# Antibody side chains against a bacterial DUF7674 protein

A tryptophan, large and aromatic, stands out in a mostly helical site that mixes charged and nonpolar side chains. The site belongs to a bacterial DUF7674 domain-containing protein, of which the sequence here may be a single domain. The binder is an antibody Fv, made of VH and VL chains.

Target sequence: MSKQQVPLDKFPSYWSELFPEFKESEEFDETNMGIPYTFLADFGRFFMDRLRKAGETDAVVKKTFTVMNEMFNDPATDPEVINLMQIELCEILASSKKGLALATKLLSGKSLEYLNMARKWLNPVNY

Starting design: VH: QVQLQQSGAEVKKPGESLKISCEASGYNLTNLWIGWVRQMPGKGLEWMGIIDPYESDSRYSPPFQGQVTITADRSITTAYLEWSSLKASDTAMYYCARMGVTFSTAGLDPWGQGTLVTVSS VL: DIQMTQSPDSLAVSLGERATINCESSQTSSLSPLLNKFSAWYQQKPGQPPKLLISWGSRRASGVPDRFSGSGSGTSFTLTISSLQAEDVAVYYCQQHQFGFVTFGQGTRLEIK

In silico complex, binder last:
């Protein structure tokens, strides 16, 4: 099954095999394998910790941006997976100055559009 | 496995300054957002604002902008709520709580035990 | 400028009966089909901090009894206690996270009839 054909309910299995480091991390909770949004939120915390400590030289960080670009820019990617990734990955990136700067540098095409939508969602008029 | 411990109760006079604290312990504290909630006596919950202690990036609810200062010390993973000049109307219970920044993680859990601030002549 | 309005303000229910608390958001956003999932419910007992009961529309927090359930459609959100217990006497708050804003409802006091 290619990454472009992964349905929402199979996403946690797919993603956890792609990122074995996450499965060994403190953020990984196997009881969330049936809850894609909670699963990817756990990954988001794991990913952001590595981004904040090591930046773009971290192998997990590099691979995450590569996969985001591949999946967001492929018109065959399941729209429910697009929503999942936009909500759990783009929002957590946009919530961090370092995360936003790096994502703006490394994301392109649709990925960058989704990141900018998350920025509008998280940047309240009066804050 | 995150725990939040707040500083003790305070009794102050109008015009005095105050800084109360919320210390986080546990794992993965680099991705911890701490929010502040006010509860005036007999009233409901009011959102005050939030801070990312790692980046010291704070955001305020509009009624509290310019009324309090939210800061942090990332070396001890502690958030602070500070008044430069207290008013009697600042008398309230103040809670800190962890908050996620994505739509699916916006629940507040855990909460600190609360810090009662009493401001009277 | 989002408001969360709970109903009723207070509620008295007999032990073992169903209690229902409603919350209405003034938000009319069409930004996400998941808007009805952006809610949470809290229980606050006297002298205690609030405790998260329900997040993500209907997800119970760890250790919360299954008699507590959350649901929603559009801008309306509901907390249901299927069989009221004595320990459920508390004030209940709804909450919505909307694009970096947190907004609480005014609270609902639940008592034993």
């Amino acid at each position: 099954m290619s990454k472009q054909q992964v349905p929402l309910d199979k996403f946690p299995s797919y993603w956890s095999e792609l990122f074995p480091e996450f499965k060994e991390s403190e953020e990984f909770d196997e009881t969330n394998m049936g809850i894609p949004y909670t699963f990817l939120a756990d990954f988001g915390r794991f990913f952001m910790d590595r981004l904040r400590k090591a930046g773009e030289t971290d192998a997990v960080v590099k691979k995450t941006f590569t996969v985001m670009n591949e999946m967001f820019n492929d018109p065959a990617t399941d729209p429910e997976v697009i929503n999942l990734m936009q909500i759990e990955l783009c929002e957590i990136l946009a919530s961090s100055k370092k995360g936003l700067a790096l994502a703006t540098k490394l994301l392109s095409g649709k990925s960058l559009e989704y990141l900018n939508m998350a920025r509008k969602w998280l940047n309240p008029v009066n804050y | 496995q995150v725990q939040l411990q707040q500083s003790g109760a305070e009794v102050k006079k109008p015009g005095e300054s105050l800084k109360i604290s919320c210390e986080a312990s546990g794992y993965n504290l680099t991705n911890l957002w701490i929010g502040w909630v006010r509860q005036m006596p007999g009233k409901g919950l009011e959102w005050m604002g939030i801070i990312d202690p790692y980046e010291s990036d704070s955001r305020y609810s509009p009624p509290f902008q310019g009324q309090v200062t939210i800061t942090a010390d990332r070396s001890i993973t502690t958030a602070y709520l500070e008044w430069s000049s207290l008013k009697a109307s600042d008398t309230a219970m103040y809670y800190c709580a962890r908050m996620g920044v994505t739509f699916s993680t916006a629940g507040l859990d855990p909460w600190g035990q609360g810090t009662l601030v009493t401001v009277s002549s | 400028d989002i408001q969360m309005t709970q109903s009723p303000d207070s509620l008295a229910v007999s032990l073992g009966e169903r209690a229902t608390i409603n919350c209405e958001s003034s938000q009319t956003s069409s930004l996400s089909p998941l808007l009805n999932k952006f809610s949470a419910w809290y229980q606050q007992k006297p002298g205690q901090p609030p405790k998260l009961l329900i997040s993500w529309g209907s997800r119970r927090a760890s250790g919360v009894p299954d008699r507590f359930s959350g649901s929603g459609s559009g801008t309306s959100f509901t907390l249901t206690i299927s069989s009221l217990q004595a320990e459920d006497v508390a004030v209940y708050y709804c909450q919505q996270h909307q694009f970096g804003f947190v907004t609480f409802g005014q609270g609902t006091r639940l008592e034993i009839k």

All structures and binding effects here are computed, and none is measured. Numbering runs sequentially along each chain. Antibody residues are marked VH or VL, and all others belong to the target, including that tryptophan, Trp121. Each design is built on the best design so far and compared with it.

## Design 1

Q: What happens when VH R59Q and VL W56Y are made in the starting design?

A: Computed binding goes down sharply. Before the swaps, VH Arg59 in CDR-H2 hydrogen-bonds to the backbone of Leu122, and VL Trp56 in CDR-L2 rests against Tyr37. Both replacements are smaller and may fall short of those partners, but the new complex is too uncertain to show this. Neither swap is kept.

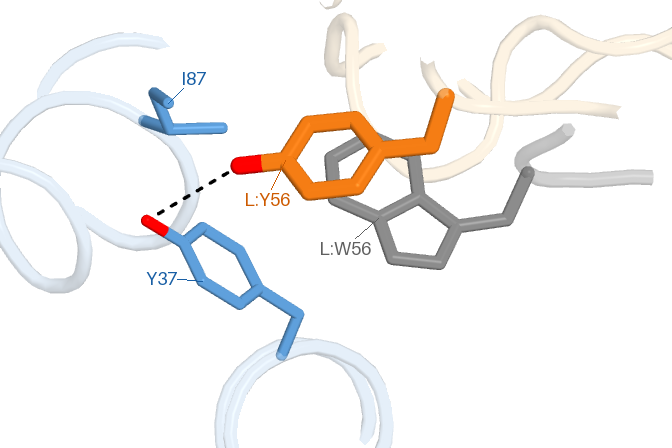
VL W56Y is shown near Tyr37 and Ile87, with the old side chain gray, the new one orange and target residues blue. Here and below, any dashes link polar atoms that lie close in one sampled model; only those that persist from model to model count as bonds in the text.

## Design 2

Q: How does the antibody fare with VH Y27D and VH T102L?

A: It is expected to be a much weaker binder. VH Tyr27 in CDR-H1 originally touches Glu26, while VH Thr102 in CDR-H3 hydrogen-bonds to Glu88 and fits against Glu88, Glu91 and Ile92. Leucine cannot make that side-chain bond, and aspartate might repel Glu26. With no reliable placement of the variant, both explanations remain guesses. The starting design stays.

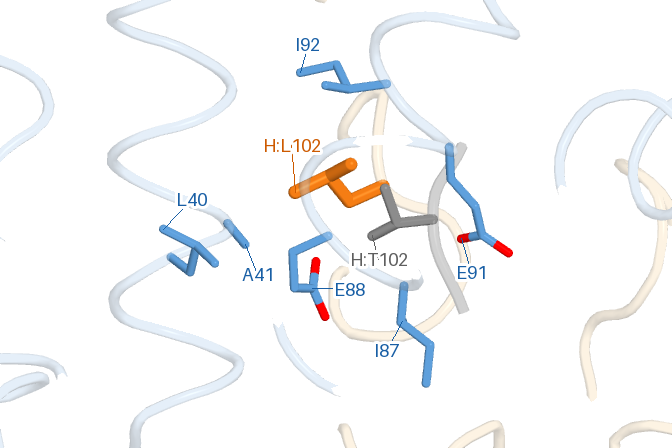
VH T102L is shown with Ile87, Glu88, Glu91 and Ile92.

## Design 3

Q: What follows from VH N31F together with VH Y54T?

A: The modelled interaction gets weaker. VH Asn31 in CDR-H1 starts out hydrogen-bonded to the backbone of Arg45 and touching Met48, and VH Tyr54 in CDR-H2 lies against Arg52. The swaps remove a hydrogen-bonding amide and a broad ring. Either loss could matter, but the new arrangement cannot be trusted, and the pair is dropped.

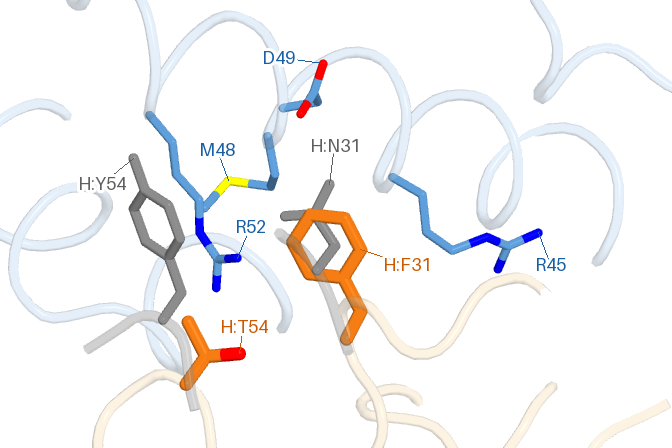
VH N31F and VH Y54T are shown with Arg45, Met48, Asp49 and Arg52.

## Design 4

Q: What is the effect of VH F103R and VL L31F?

A: Computed binding goes up by a large margin. In CDR-H3, VH Phe103 packs against Ile87, Glu91 and Trp121, and its backbone hydrogen-bonds to Glu91. VH Arg103 preserves all this and adds a salt bridge to Glu91. Arginine plausibly suits the spot because its long stem can pack while its tip pairs with the acid.

In CDR-L1, VL Leu31 only grazes Trp121, and VL Phe31 finds no lasting partner. Hydrogen bonds from VH Thr30 and VH Asn31 are lost. The salt bridge is the likeliest source of the gain, though the swaps are not separated. Both are carried forward.

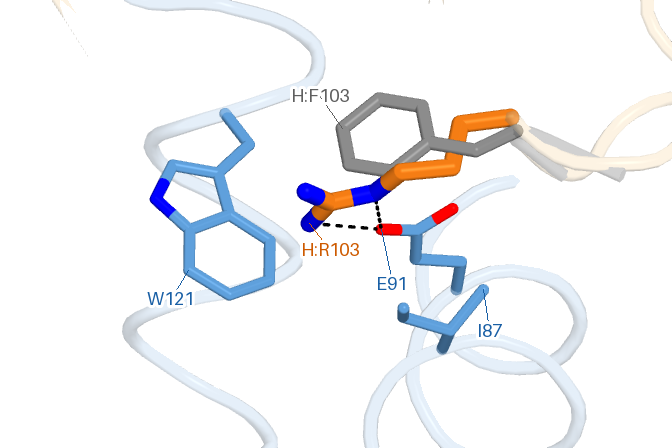
VH F103R is shown with Ile87, Glu91 and Trp121.

## Design 5

Q: Where do VH E55L and VL W56M take the design?

A: This version is expected to be a weaker binder. VH Glu55 in CDR-H2 forms a salt bridge with Arg52 and hydrogen-bonds to Ser96 and the backbone of Lys97. VH Leu55 merely packs against Arg52. VL Met56 keeps the tryptophan's contact with Tyr37 but loses the one with Ile87. The missing polar bonds or the reduced packing could each contribute, and neither swap is kept.

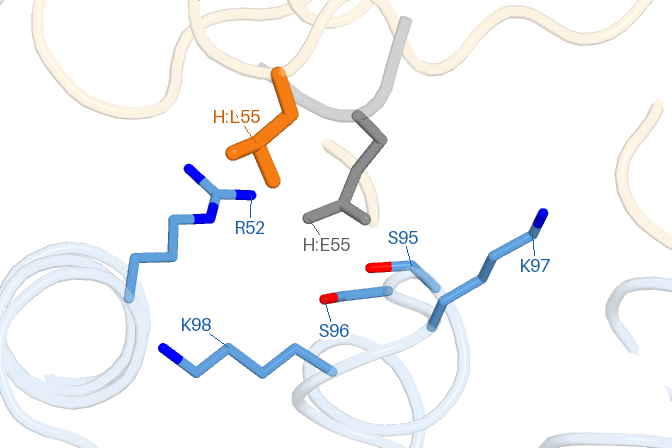
VH E55L is shown with Arg52, Ser96 and Lys97.

## Design 6

Q: What do VL P33Q and VL N36D, both in CDR-L1, do?

A: The modelled interaction gets stronger. Neither original residue holds a steady contact with the target. Afterwards, VL Gln33 just brushes Asn83, and VL Asp36 still has no regular partner, so direct contacts do not explain the gain.

Elsewhere, VH Asn31 regains its bond to the Arg45 backbone, VH Trp33 meets Ser95, and Ile87 touches VH Thr102 in place of VH Arg103. The antibody may be settling slightly differently. This becomes the best design so far.

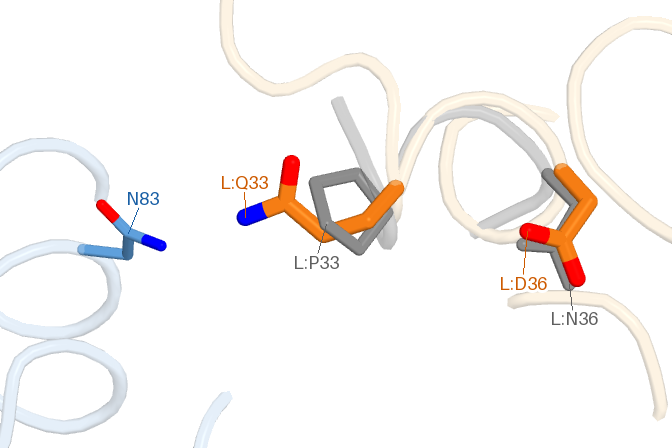
VL P33Q and VL N36D are shown with Asn83, the old binder being laid onto the new pose.

## Design 7

Q: How do VH E55D and VH S104E affect the complex?

A: Computed binding goes down steeply. VH Glu55 has been bonding to Arg52, Ser96 and Lys97, and aspartate offers the same charge with less reach. VH Ser104 in CDR-H3 has been touching Tyr37 and hydrogen-bonding to Glu88, so a glutamate there could put acid against acid. The variant's position on the target is too doubtful to confirm either effect. Both swaps are discarded.

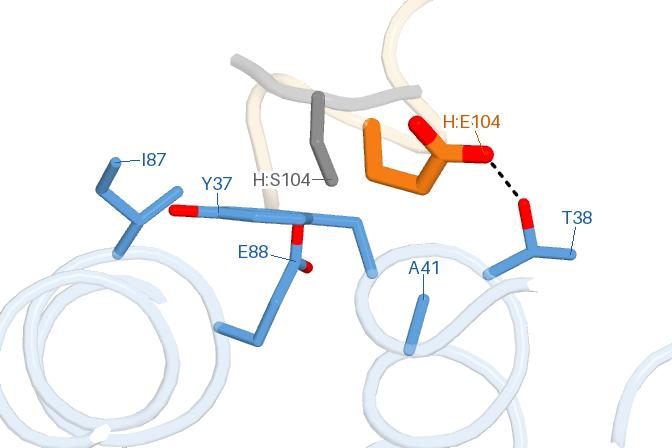
VH S104E is shown with Tyr37, Ile87 and Glu88.

## Design 8

Q: What comes of VH Y27V combined with VH Y54L?

A: Computed binding stays about level. By now VH Tyr27 has no persistent target contact, and VH Val27 has none either. VH Leu54 only skims Arg52, where the tyrosine packs against it, and VH Asp52 loses its salt bridge to that arginine. New contacts, including VH Trp33 with Leu122 and VL Phe101 with Pro124, may compensate. The best design so far is unchanged.

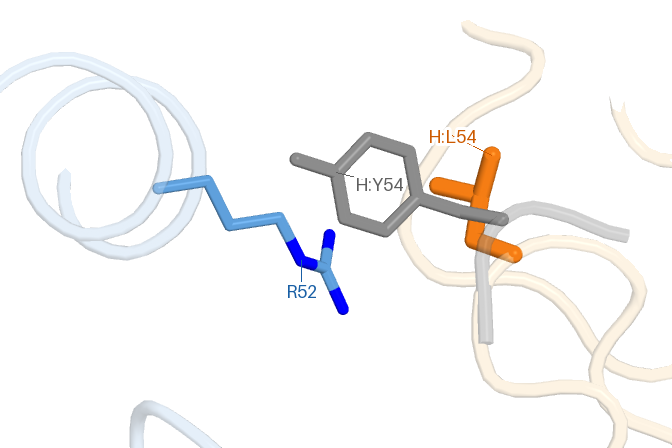
VH Y54L is shown with Arg52.

## Design 9

Q: What is the result of VH S104R with VL G100S?

A: The modelled interaction gets far weaker. VH Arg104 gives up the serine's contacts with Tyr37 and Glu88, instead touching Ile87 and forming a salt bridge with Glu91. In CDR-L3, VL Ser100 loses the glycine's faint touch on Leu122, and neighbouring VL Phe99 comes away from Glu91 and Ala118.

An added salt bridge evidently guarantees nothing. Designs 7 and 9 together suggest that VH position 104 prefers a small side chain, although each includes a second swap. The pair is left behind.

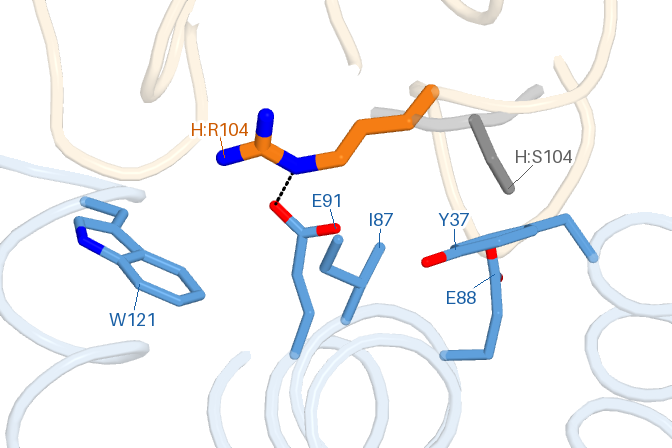
VH S104R is shown with Tyr37, Ile87, Glu88, Glu91 and Trp121.

## Design 10

Q: How does the design respond to VH N31D and VH Y54F?

A: Computed binding goes down. VH Asn31 packs against Arg45 and hydrogen-bonds to its backbone and to Arg52, whereas VH Asp31 only touches Ile92. Aspartate cannot donate a side-chain hydrogen bond to a backbone carbonyl, which may matter here.

VH Phe54 lies against Arg52 as the tyrosine does, but the VH Asp52 salt bridge disappears. The effects cannot be separated, and neither swap is retained.

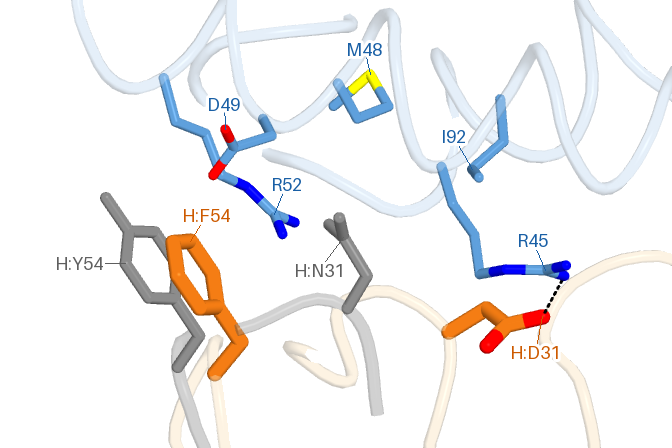
VH N31D and VH Y54F are shown with Arg45, Arg52 and Ile92.

## Design 11

Q: What does VH R103I do on its own?

A: A much weaker binder is expected. VH Ile103 keeps the backbone hydrogen bond to Glu91 and touches Ile87, but loses the arginine's salt bridge and its packing against Glu91 and Trp121. Some VL contacts with Tyr37 and Ile87 also go.

This single swap shows that the side chain matters to the prediction, probably through both charge and reach. It also supports the reading of design 4. VH Arg103 stays.

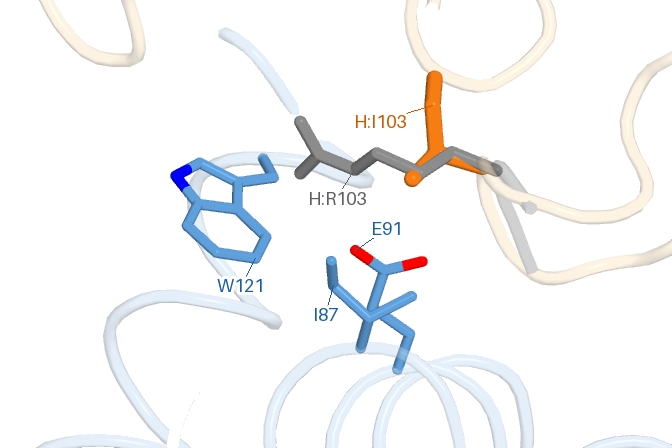
VH R103I is shown with Ile87, Glu91 and Trp121.

## Design 12

Q: What changes with VL S30P in CDR-L1?

A: The modelled interaction gets weaker. VL Ser30 makes only glancing contact with Trp121, and VL Pro30 makes no steady contact. So small a loss hardly explains the result. However, VL Leu34 also leaves Tyr37 and VH Thr102 leaves Ile87, so proline's restricted backbone may be shifting the loop. The serine is kept.

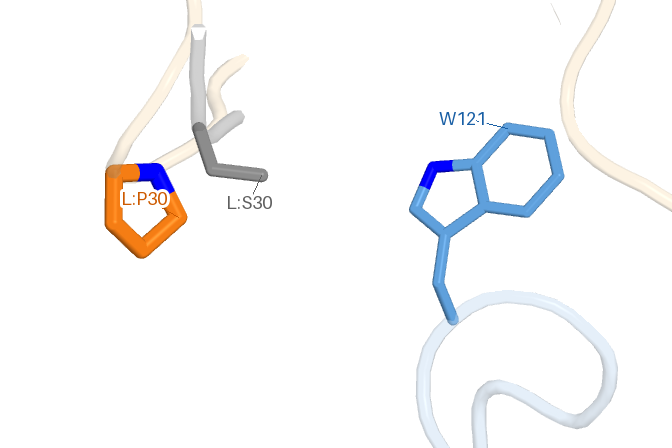
VL S30P is shown with Trp121.

## Design 13

Q: What happens with VH E55D alone?

A: Computed binding is essentially unchanged. VH Asp55 keeps the salt bridge to Arg52 and the bond to the Lys97 backbone. It loses Ser96 but makes more contact with Lys97, so either acid appears to fit.

Because design 7 has the same parent, this points to VH S104E, alone or in combination, as the cause of that predicted drop. VH Glu55 remains in place.

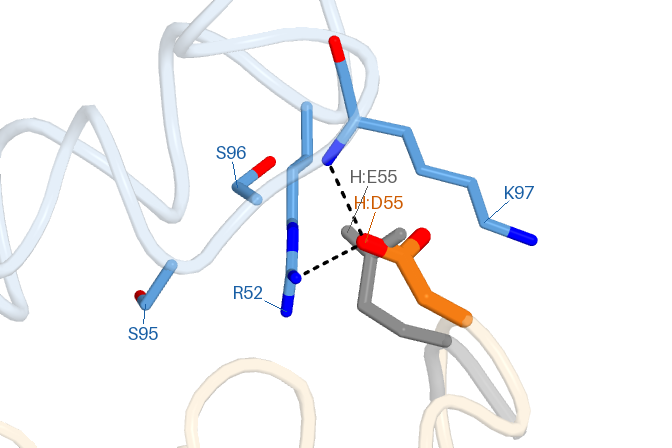
VH E55D is shown with Arg52, Ser96 and Lys97.

## Design 14

Q: What is the effect of VH T105E in CDR-H3?

A: Computed binding goes up. VH Thr105 scarcely reaches Ala41, while the longer VH Glu105 packs against it and forms a salt bridge with Arg45. It also comes close to the like-charged Asp42, a cost that the new attraction apparently outweighs. Elsewhere, VH Thr30 regains its hydrogen bond to Asp49, and VH Arg103 touches Ile87 again. The swap is kept.

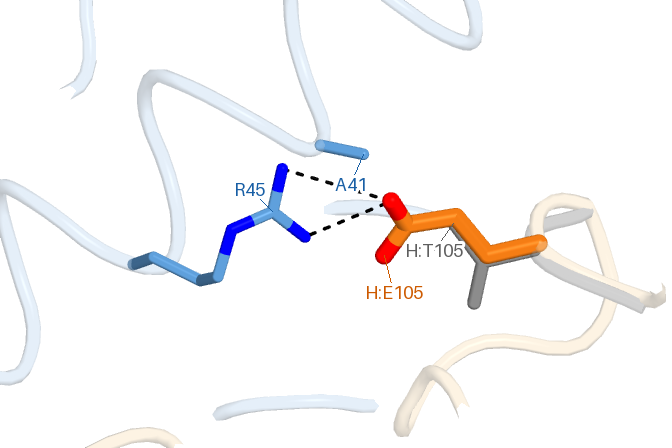
VH T105E is shown with Ala41 and Arg45.

## What this target wants from a binder

Design 14 is the best overall. It carries VH F103R and T105E with VL L31F, P33Q and N36D. Its interface is predicted with confidence, and it is expected to be a much stronger binder than the starting design.

Final design: VH: QVQLQQSGAEVKKPGESLKISCEASGYNLTNLWIGWVRQMPGKGLEWMGIIDPYESDSRYSPPFQGQVTITADRSITTAYLEWSSLKASDTAMYYCARMGVTRSEAGLDPWGQGTLVTVSS VL: DIQMTQSPDSLAVSLGERATINCESSQTSSFSQLLDKFSAWYQQKPGQPPKLLISWGSRRASGVPDRFSGSGSGTSFTLTISSLQAEDVAVYYCQQHQFGFVTFGQGTRLEIK

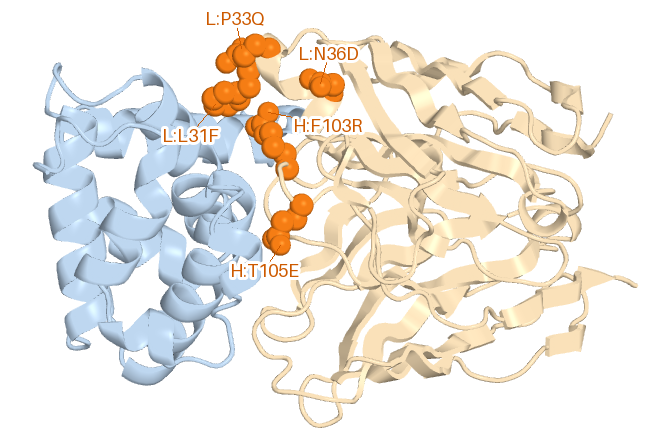
The whole final complex is shown with the target pale blue, the binder pale orange and side chains that differ from the start as orange spheres.

The predictions favor a CDR-H3 that answers the target's charges. Single swaps give the clearest support to VH Arg103, which pairs with Glu91 while packing against Trp121, and to VH Glu105, which reaches Arg45. Small hydroxyl side chains at VH 102 and 104 appear to suit Glu88.

Around Arg52 and Arg45, the favored designs have an acid at VH 55 and asparagine at VH 31. VL supplies mainly nonpolar contacts: VL Leu34 and VL Trp56 lie against Tyr37, while VL Phe99 and, in the final complex, VL Phe31 meet Trp121.

The predictions disfavor isoleucine at VH 103 and proline at VL 30. With less certainty, since the evidence comes from paired swaps, they also argue against long charged side chains at VH 104, shrinking VL Trp56, and removing the hydrogen-bonding groups at VH 31, 55 and 102.